# Editing an antibody Fv against an ASCH domain-containing protein

The target was an ASCH domain-containing protein from Bacillales: MIHKMGLFEIPFNSIKLGRKIVEVRLYDEKRRKLNIGDKIEFVQIPDKNDAVTVKVTGLRNYNTFKEMYEDISPSDLDTVGESVEEMVENTYKIYTPEKEKEWGTLAISVKLEA

The starting Fv, numbered sequentially along each chain: VH: QVQLQESGPGLVKPSETLSLTCTVSGFSVDDYFWHWVRQAPGKGLEWLGVIAPMGRTFYNTPFTSRLTISVDTSKNQFSLKLSSVTAADTAVYYCARAHKWAFEHWGQGTLVTVSS VL: EIVLTQSPDFQSVTPKEKVTITCRASQSVGFYLHWYQQKPDQSPKLLIKHASILESGIPSRFSGSGSGTDFTLTINSLEAEDAATYYCQQVLSVPVTFGQGTKLEIK

This is the structural model for those sequences.
């Protein structure tokens, strides 16, 4: 099964180039359909000029992004010099704390496809 | 201790295919990103392309139609083929291993001259 | 394609002086910029990764700073062995690009 998801330029390139191996999302209805072994086509947004396909190798739920970032290595997220607090603040620019409480969070482990 | 060594012909005729091999020791060729970079005499560094684990390749735009990077796991080697060469392809060719796209290990380089 | 422009192209310097080399990107590369040293007839050698992280085995007189579009490599007390060409490299996106190089010579 192939799922489509958007990524802004920086995380898109980090996935495409194999630096980032964990993607972070709300555990919303679309993400609840993911299974290990499924494929994701990431599309670079807003321009939608480029895409990369990955295989789902792991799925981990957390109640909050803070709990997630305390558990997952910053190296796997391709973050450089950011504290857990900074990562949470940046995530809240995309996913509000209200939505975090409503849905929970999902860490999606991925591997580049040949 | 990772070591990289380029090998191949030092002279290639115009319109032919430039073919180089990088022999890897100390690590498995399957586990890393392997790059080719070249440097024309007296000029700067030019990235040619990369092969990722499981065989995904990315090529620099001018080379997409002429460049092939491949891996031979049985020999622990990866290779470059550049077709339809001209004098502009004369350069020192380096193989390199990257960790998170920082090129921490380089071969010694091999000069390839394209001449009649 | 992201263009990296280094300054200066060439500098003749006296030992023990402080040297600053700049690299400007045509668009933001965040922290995805590395610095290399290349001595004549040698392979490039990684000095600094992610703009400011000193590679293991590199002398502490080397440092890097900056983010986004403007980056600096600093040699705080130049030694004779530092005569080389220095390249910045962006790795935010493919194609990977290098600056044109900055050649340092010793007076």
């Amino acid at each position: 099964m192939i799922h489509k998801m958007g990524l802004f330029e920086i995380p898109f390139n980090s996935i495409k180039l194999g630096r980032k191996i964990v993607e972070v999302r709300l555990y919303d209805e679309k993400r609840r359909k993911l299974n290990i072994g499924d494929k994701i086509e990431f599309v670079q947004i807003p321009d939608k000029n480029d895409a990369v396909t990955v295989k789902v190798t792991g799925l981990r739920n957390y109640n909050t992004f803070k709990e997630m970032y305390e558990d997952i290595s910053p190296s796997d997220l391709d973050t450089v010099g950011e504290s857990v607090e900074e990562m949470v603040e940046n995530t809240y620019k995309i996913y509000t704390p209200e939505k975090e409480k409503e849905w929970g969070t999902l860490a999606i482990s991925v591997k580049l496809e040949a | 201790q990772v070591q990289l060594q380029e090998s191949g012909p030092g002279l290639v005729k115009p319109s032919e295919t430039l073919s180089l091999t990088c022999t890897v020791s100390g690590f498995s060729v399957d586990d890393y990103f392997w790059h080719w970079v070249r440097q024309a005499p007296g000029k700067g560094l030019e990235w040619l392309g990369v092969i990722a684990p499981m065989g995904r390749t990315f090529y620099n735009t001018p080379f997409t139609s002429r460049l092939t990077i491949s891996v031979d796991t049985s020999k622990n080697q990866f290779s470059l083929k550049l077709s339809s060469v001209t004098a502009a392809d004369t350069a020192v060719y380096y193989c390199a291993r990257a960790h998170k796209w920082a090129f921490e290990h380089w071969g010694q380089g091999t000069l390839v001259t394209v001449s009649s | 394609e992201i263009v990296l422009t280094q300054s200066p192209d060439f500098q003749s310097v006296t030992p023990k002086e402080k040297v600053t080399i700049t690299c400007r990107a045509s668009q933001s590369v965040g922290f995805y910029l590395h610095w290399y040293q290349q001595k004549p007839d040698q392979s490039p050698k990684l000095l600094i990764k992610h703009a400011s992280i000193l590679e293991s085995g590199i002398p502490s007189r080397f440092s890097g700073s900056g983010s986004g579009t403007d980056f600096t490599l600093t040699i705080n007390s130049l030694e004779a062995e530092d005569a080389a060409t220095y390249y910045c490299q962006q790795v935010l996106s493919v194609p990977v690009t290098f600056g044109q190089g900055t050649k340092l010579e010793i007076k």

All structures and outcomes here were predicted rather than measured, and real binding may differ.

## CDR-H2 and the target's Lys16 and Lys111

Step 1 changed heavy-chain phenylalanine 58, which lay against target Lys16, to isoleucine. The predicted consequence was far worse binding. The variant could not be placed reliably on the target, suggesting that a branched aliphatic group was a poor substitute for the flat ring. The starting design remained the parent, the best design so far and the basis for the next edit.

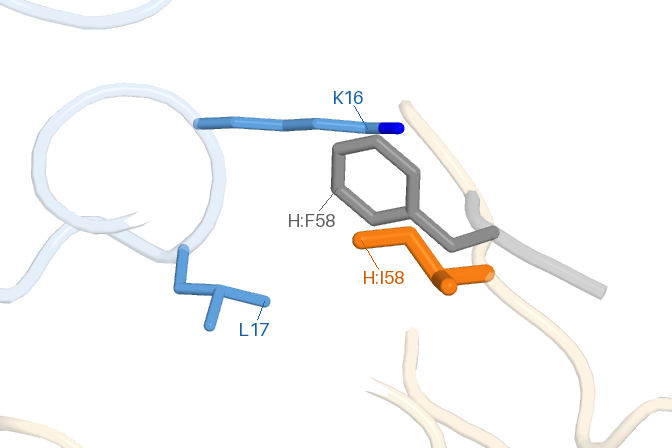
Heavy-chain phenylalanine 58 (gray) to isoleucine (orange), with target Lys16 and Leu17 (blue). Dashes in these pictures mark polar contacts in a single prediction; the text goes by what most predictions agree on, which may be fewer bonds.

Step 2 changed heavy-chain methionine 54, which touched target Lys111, to leucine. The computed verdict was improved binding, and this variant became the parent. Leu54 kept the contact, while light-chain Tyr32 gained one with target Ile10. A shorter, less flexible side chain may have been easier to hold in place.

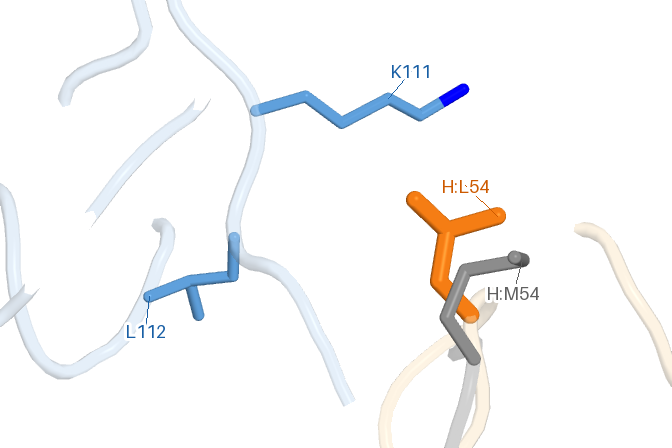
Heavy-chain methionine 54 to leucine, with target Lys111 and Leu112.

Step 3 changed heavy-chain leucine 54, still against target Lys111, to asparagine. This edit left predicted binding about as it was, and the parent kept leucine. The binder shifted, bringing Asn54 against target Leu112 and Glu113. Heavy-chain Arg56 gained a salt bridge to target Asp50 but approached the like-charged Lys16, and heavy-chain Lys100 lost its salt bridge to target Asp78. These gains and losses may have cancelled.

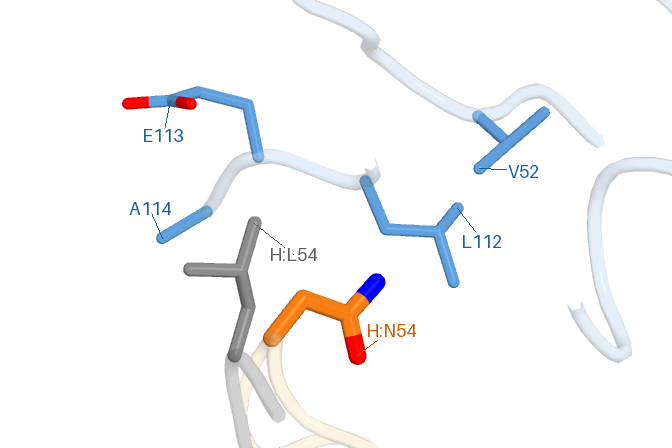
Heavy-chain leucine 54 to asparagine, with the parent overlaid on the new pose near target Leu112 and Glu113.

## The loops around the target's Arg19 and C-terminus

Step 4 changed heavy-chain lysine 100 to histidine. The lysine had hydrogen-bonded to target Ser75 and the Arg19 backbone, and formed a salt bridge with Asp78. Frankly, the mutant looked like a large setback in the prediction, and it was dropped. No dependable complex emerged. Histidine, shorter and mostly neutral, probably could not supply the same reach or charge.

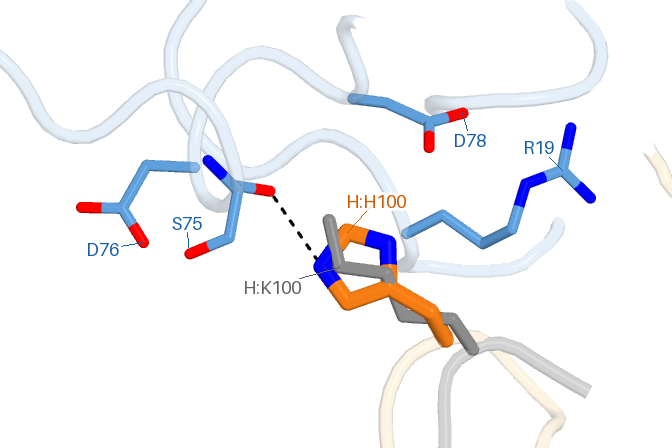
Heavy-chain lysine 100 to histidine, with target Arg19, Ser75 and Asp78.

Step 5 changed heavy-chain arginine 56, which rested on target Ala114, to serine. The consequence was a steep fall in predicted binding, so arginine stayed. The binder's placement became uncertain, perhaps because serine lacked the length and positive charge to engage the target's acidic C-terminal end.

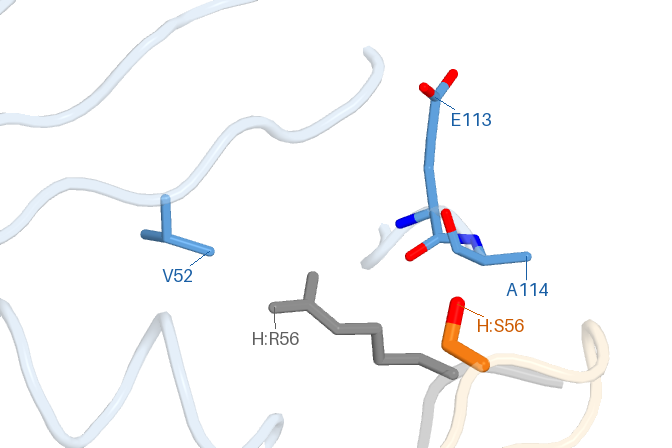
Heavy-chain arginine 56 to serine, overlaid on the parent's pose near target Val52, Glu113 and Ala114.

Step 6 changed light-chain valine 91, whose backbone hydrogen-bonded to target Arg19, to threonine. The verdict was greatly reduced predicted binding, and the parent stood. No trustworthy pose was found. Threonine offers the same backbone, so that contact did not explain the loss.

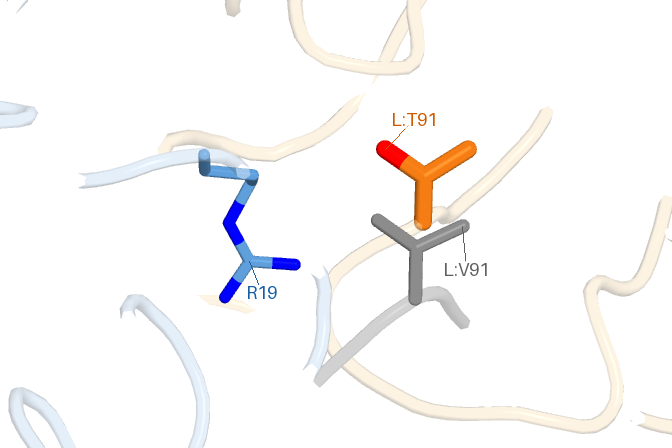
Light-chain valine 91 to threonine, with target Arg19.

Step 7 changed heavy-chain lysine 100, the partner of target Arg19, Ser75 and Asp78, to asparagine. This edit sharply weakened modelled binding and was discarded. As with histidine, the complex was poorly defined. Both replacements can form hydrogen bonds, so the site apparently needed length, positive charge or both.

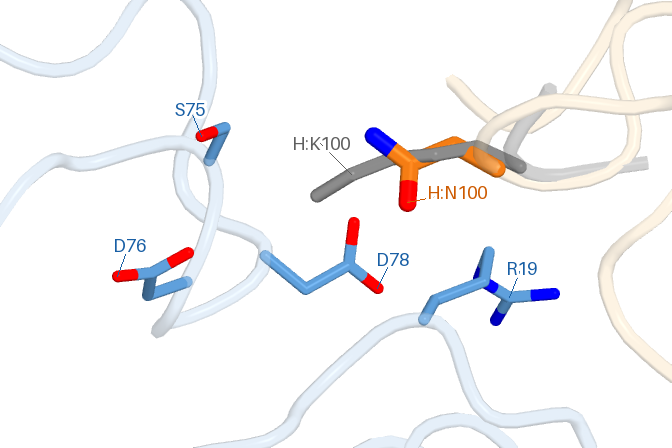
Heavy-chain lysine 100 to asparagine, with target Arg19, Ser75 and Asp78.

## CDR-H1 and the neighboring CDR-H2

Step 8 changed heavy-chain tryptophan 34, which had no consistent contact with the target, to leucine. The mutant looked like an improvement in predicted binding and became the parent. Leu34 made no lasting contact either, although heavy-chain Arg56 now reached target Leu112. The benefit was presumably indirect, perhaps through altered packing beneath the loops.

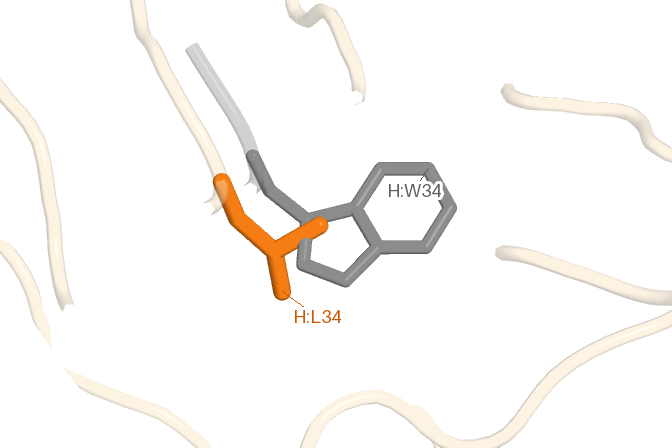
Heavy-chain tryptophan 34 to leucine, with no target residue near enough to show.

Step 9 returned heavy-chain leucine 54, which touched target Lys111, to methionine. The expected consequence was worse binding, so leucine was retained. Met54 spread across target Lys111, Leu112 and Ala114, but heavy-chain Arg56 and Phe58 lost target Leu112, and light-chain Val94 lost target Leu17. The longer side chain may have gained its contacts at its neighbors' expense. The result agreed with step 2.

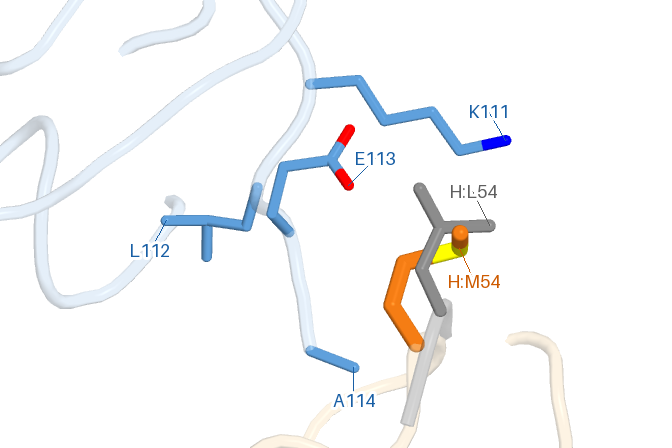
Heavy-chain leucine 54 to methionine, with target Lys111, Leu112 and Ala114.

Step 10 changed heavy-chain phenylalanine 33, which sat against target Leu17, Gly18 and Leu112, to tyrosine. The computed verdict was much weaker binding, and the edit was dropped. Tyr33 kept Leu17 and Gly18 but lost Leu112. Heavy-chain Lys100 also lost its salt bridge to target Asp78, and light-chain Tyr32 its hydrogen bond to target Ser14. The hydroxyl probably fitted poorly in this largely nonpolar patch and disturbed the binder's seating.

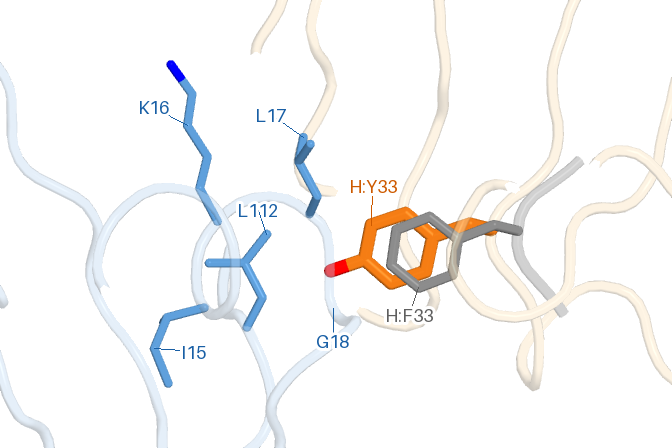
Heavy-chain phenylalanine 33 to tyrosine, with target Leu17, Gly18 and Leu112.

Step 11 changed heavy-chain proline 53, which only grazed target Lys111, to asparagine. This edit greatly weakened predicted binding, so proline stayed. No reliable binding mode remained. So slight a contact could hardly explain the loss; more likely, proline's restricted backbone had helped shape CDR-H2.

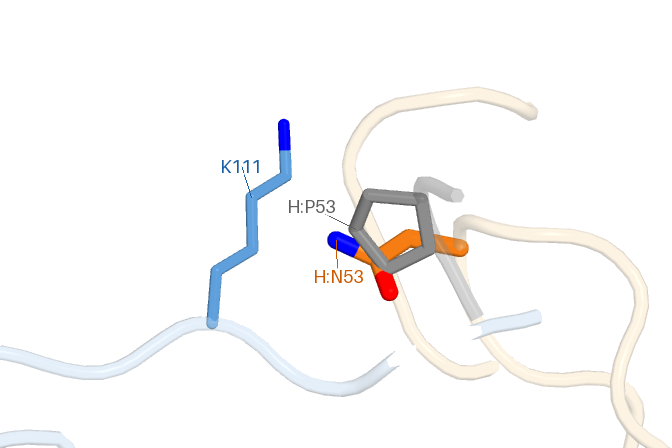
Heavy-chain proline 53 to asparagine, with target Lys111.

Step 12 changed heavy-chain phenylalanine 58, then touching target Lys16 and Leu112, to tyrosine. In the prediction, the mutant looked like a better binder, and it became the parent. Tyr58 gave up Leu112 but stayed against Lys16 and hydrogen-bonded to its backbone. Heavy-chain Leu54 and Arg56 both gained contact with target Glu113, the arginine bonding to its backbone. Unlike the hydroxyl in step 10, this one found a polar partner, which plausibly explained the difference.

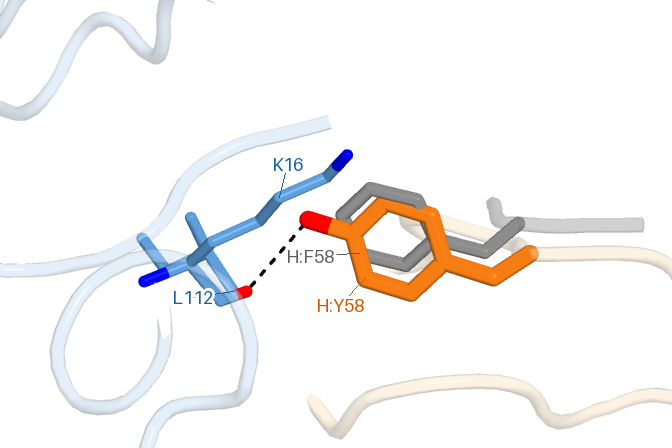
Heavy-chain phenylalanine 58 to tyrosine, with target Lys16 and Leu112.

## The Leu17 patch and its flanks

Step 13 changed heavy-chain tryptophan 101 to tyrosine. The tryptophan had covered target Leu17 and Arg19 and hydrogen-bonded to the Leu17 backbone. The modelled consequence was far worse binding, and the parent was kept. The variant had no convincing placement. Tyrosine's smaller ring and differently positioned donor probably could not reproduce the indole's fit.

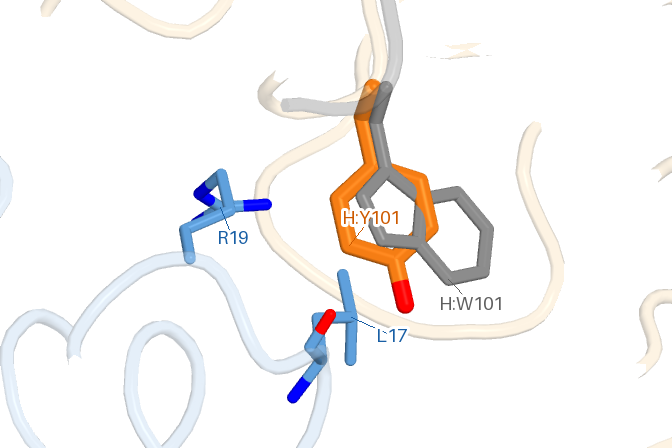
Heavy-chain tryptophan 101 to tyrosine, overlaid on the parent's pose near target Leu17 and Arg19.

Step 14 changed heavy-chain arginine 56 to leucine. The arginine had lain along target Leu112 and Glu113, bonding to the latter's backbone. The verdict was a large drop in predicted binding, so arginine remained. Leu56 touched both residues and Ala114 but made no hydrogen bond, and heavy-chain Lys100 lost its bond to the target's Arg19 backbone. Together with step 5, this suggested that the position needed both reach and a charged, hydrogen-bonding tip.

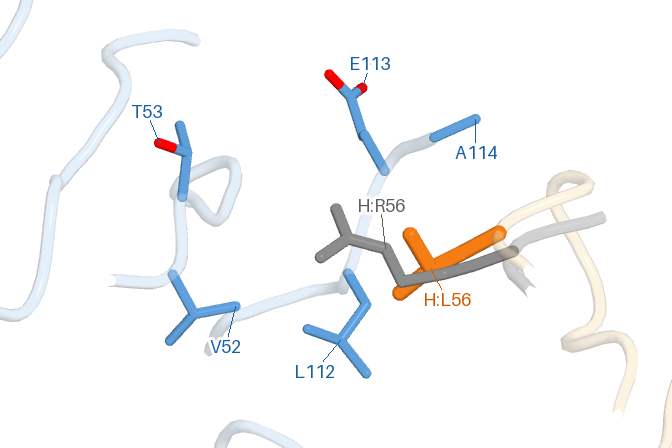
Heavy-chain arginine 56 to leucine, with target Leu112, Glu113 and Ala114.

Step 15 changed light-chain leucine 92, which leaned on target Ile10, to aspartate. The mutant looked like a major setback for predicted binding and was not kept. Asp92 only brushed target Asn13, Leu17 and Arg19, and light-chain Tyr32 also lost target Ile10. A carboxylate was probably a poor partner for that hydrophobic side chain, especially with target Glu9 nearby.

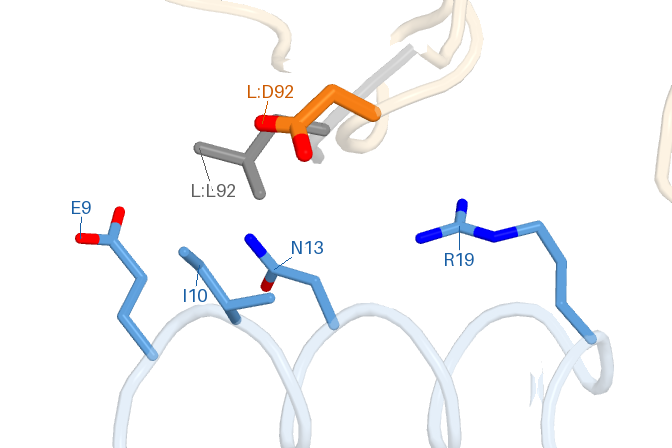
Light-chain leucine 92 to aspartate, with target Glu9, Ile10, Asn13 and Arg19.

## The interface as a whole

The best design came from step 12, and its predicted binding was far better than that of the start. It carried three heavy-chain edits: methionine 54 to leucine, tryptophan 34 to leucine and phenylalanine 58 to tyrosine.

Its sequence was: VH: QVQLQESGPGLVKPSETLSLTCTVSGFSVDDYFLHWVRQAPGKGLEWLGVIAPLGRTYYNTPFTSRLTISVDTSKNQFSLKLSSVTAADTAVYYCARAHKWAFEHWGQGTLVTVSS VL: EIVLTQSPDFQSVTPKEKVTITCRASQSVGFYLHWYQQKPDQSPKLLIKHASILESGIPSRFSGSGSGTDFTLTINSLEAEDAATYYCQQVLSVPVTFGQGTKLEIK

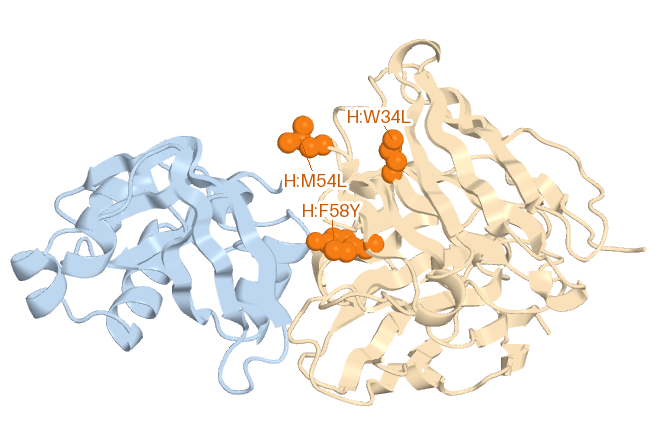
The final complex, with the target pale blue, the binder pale orange and the side chains that differ from the start as orange spheres.

At the center of the site, the predictions favored hydrophobic cover for target Leu17 from heavy-chain Phe33 and Trp101, joined by light-chain Val94. Beside it, they favored the long, positive heavy-chain Lys100 for target Arg19, Ser75 and Asp78. On the light chain, they preferred nonpolar Val91, whose backbone bonded to target Arg19, and Leu92 against target Ile10. Light-chain Tyr32 bonded to target Ser14 and Asp78, and light-chain His50 touched target Val80, but these two positions, like Val94, were never varied.

In the heavy-chain loops near the target's Lys16 and C-terminus, the predictions favored Tyr58 and Arg56, which both bonded to the target backbone, supported by a rigid Pro53. Leucine was preferred to tryptophan at position 34 and to methionine at position 54, where asparagine did about as well as leucine.

The predictions argued against shortening or neutralizing the long basic residues, shrinking the contacting aromatic rings, and adding polar groups to nonpolar patches where they had no partner.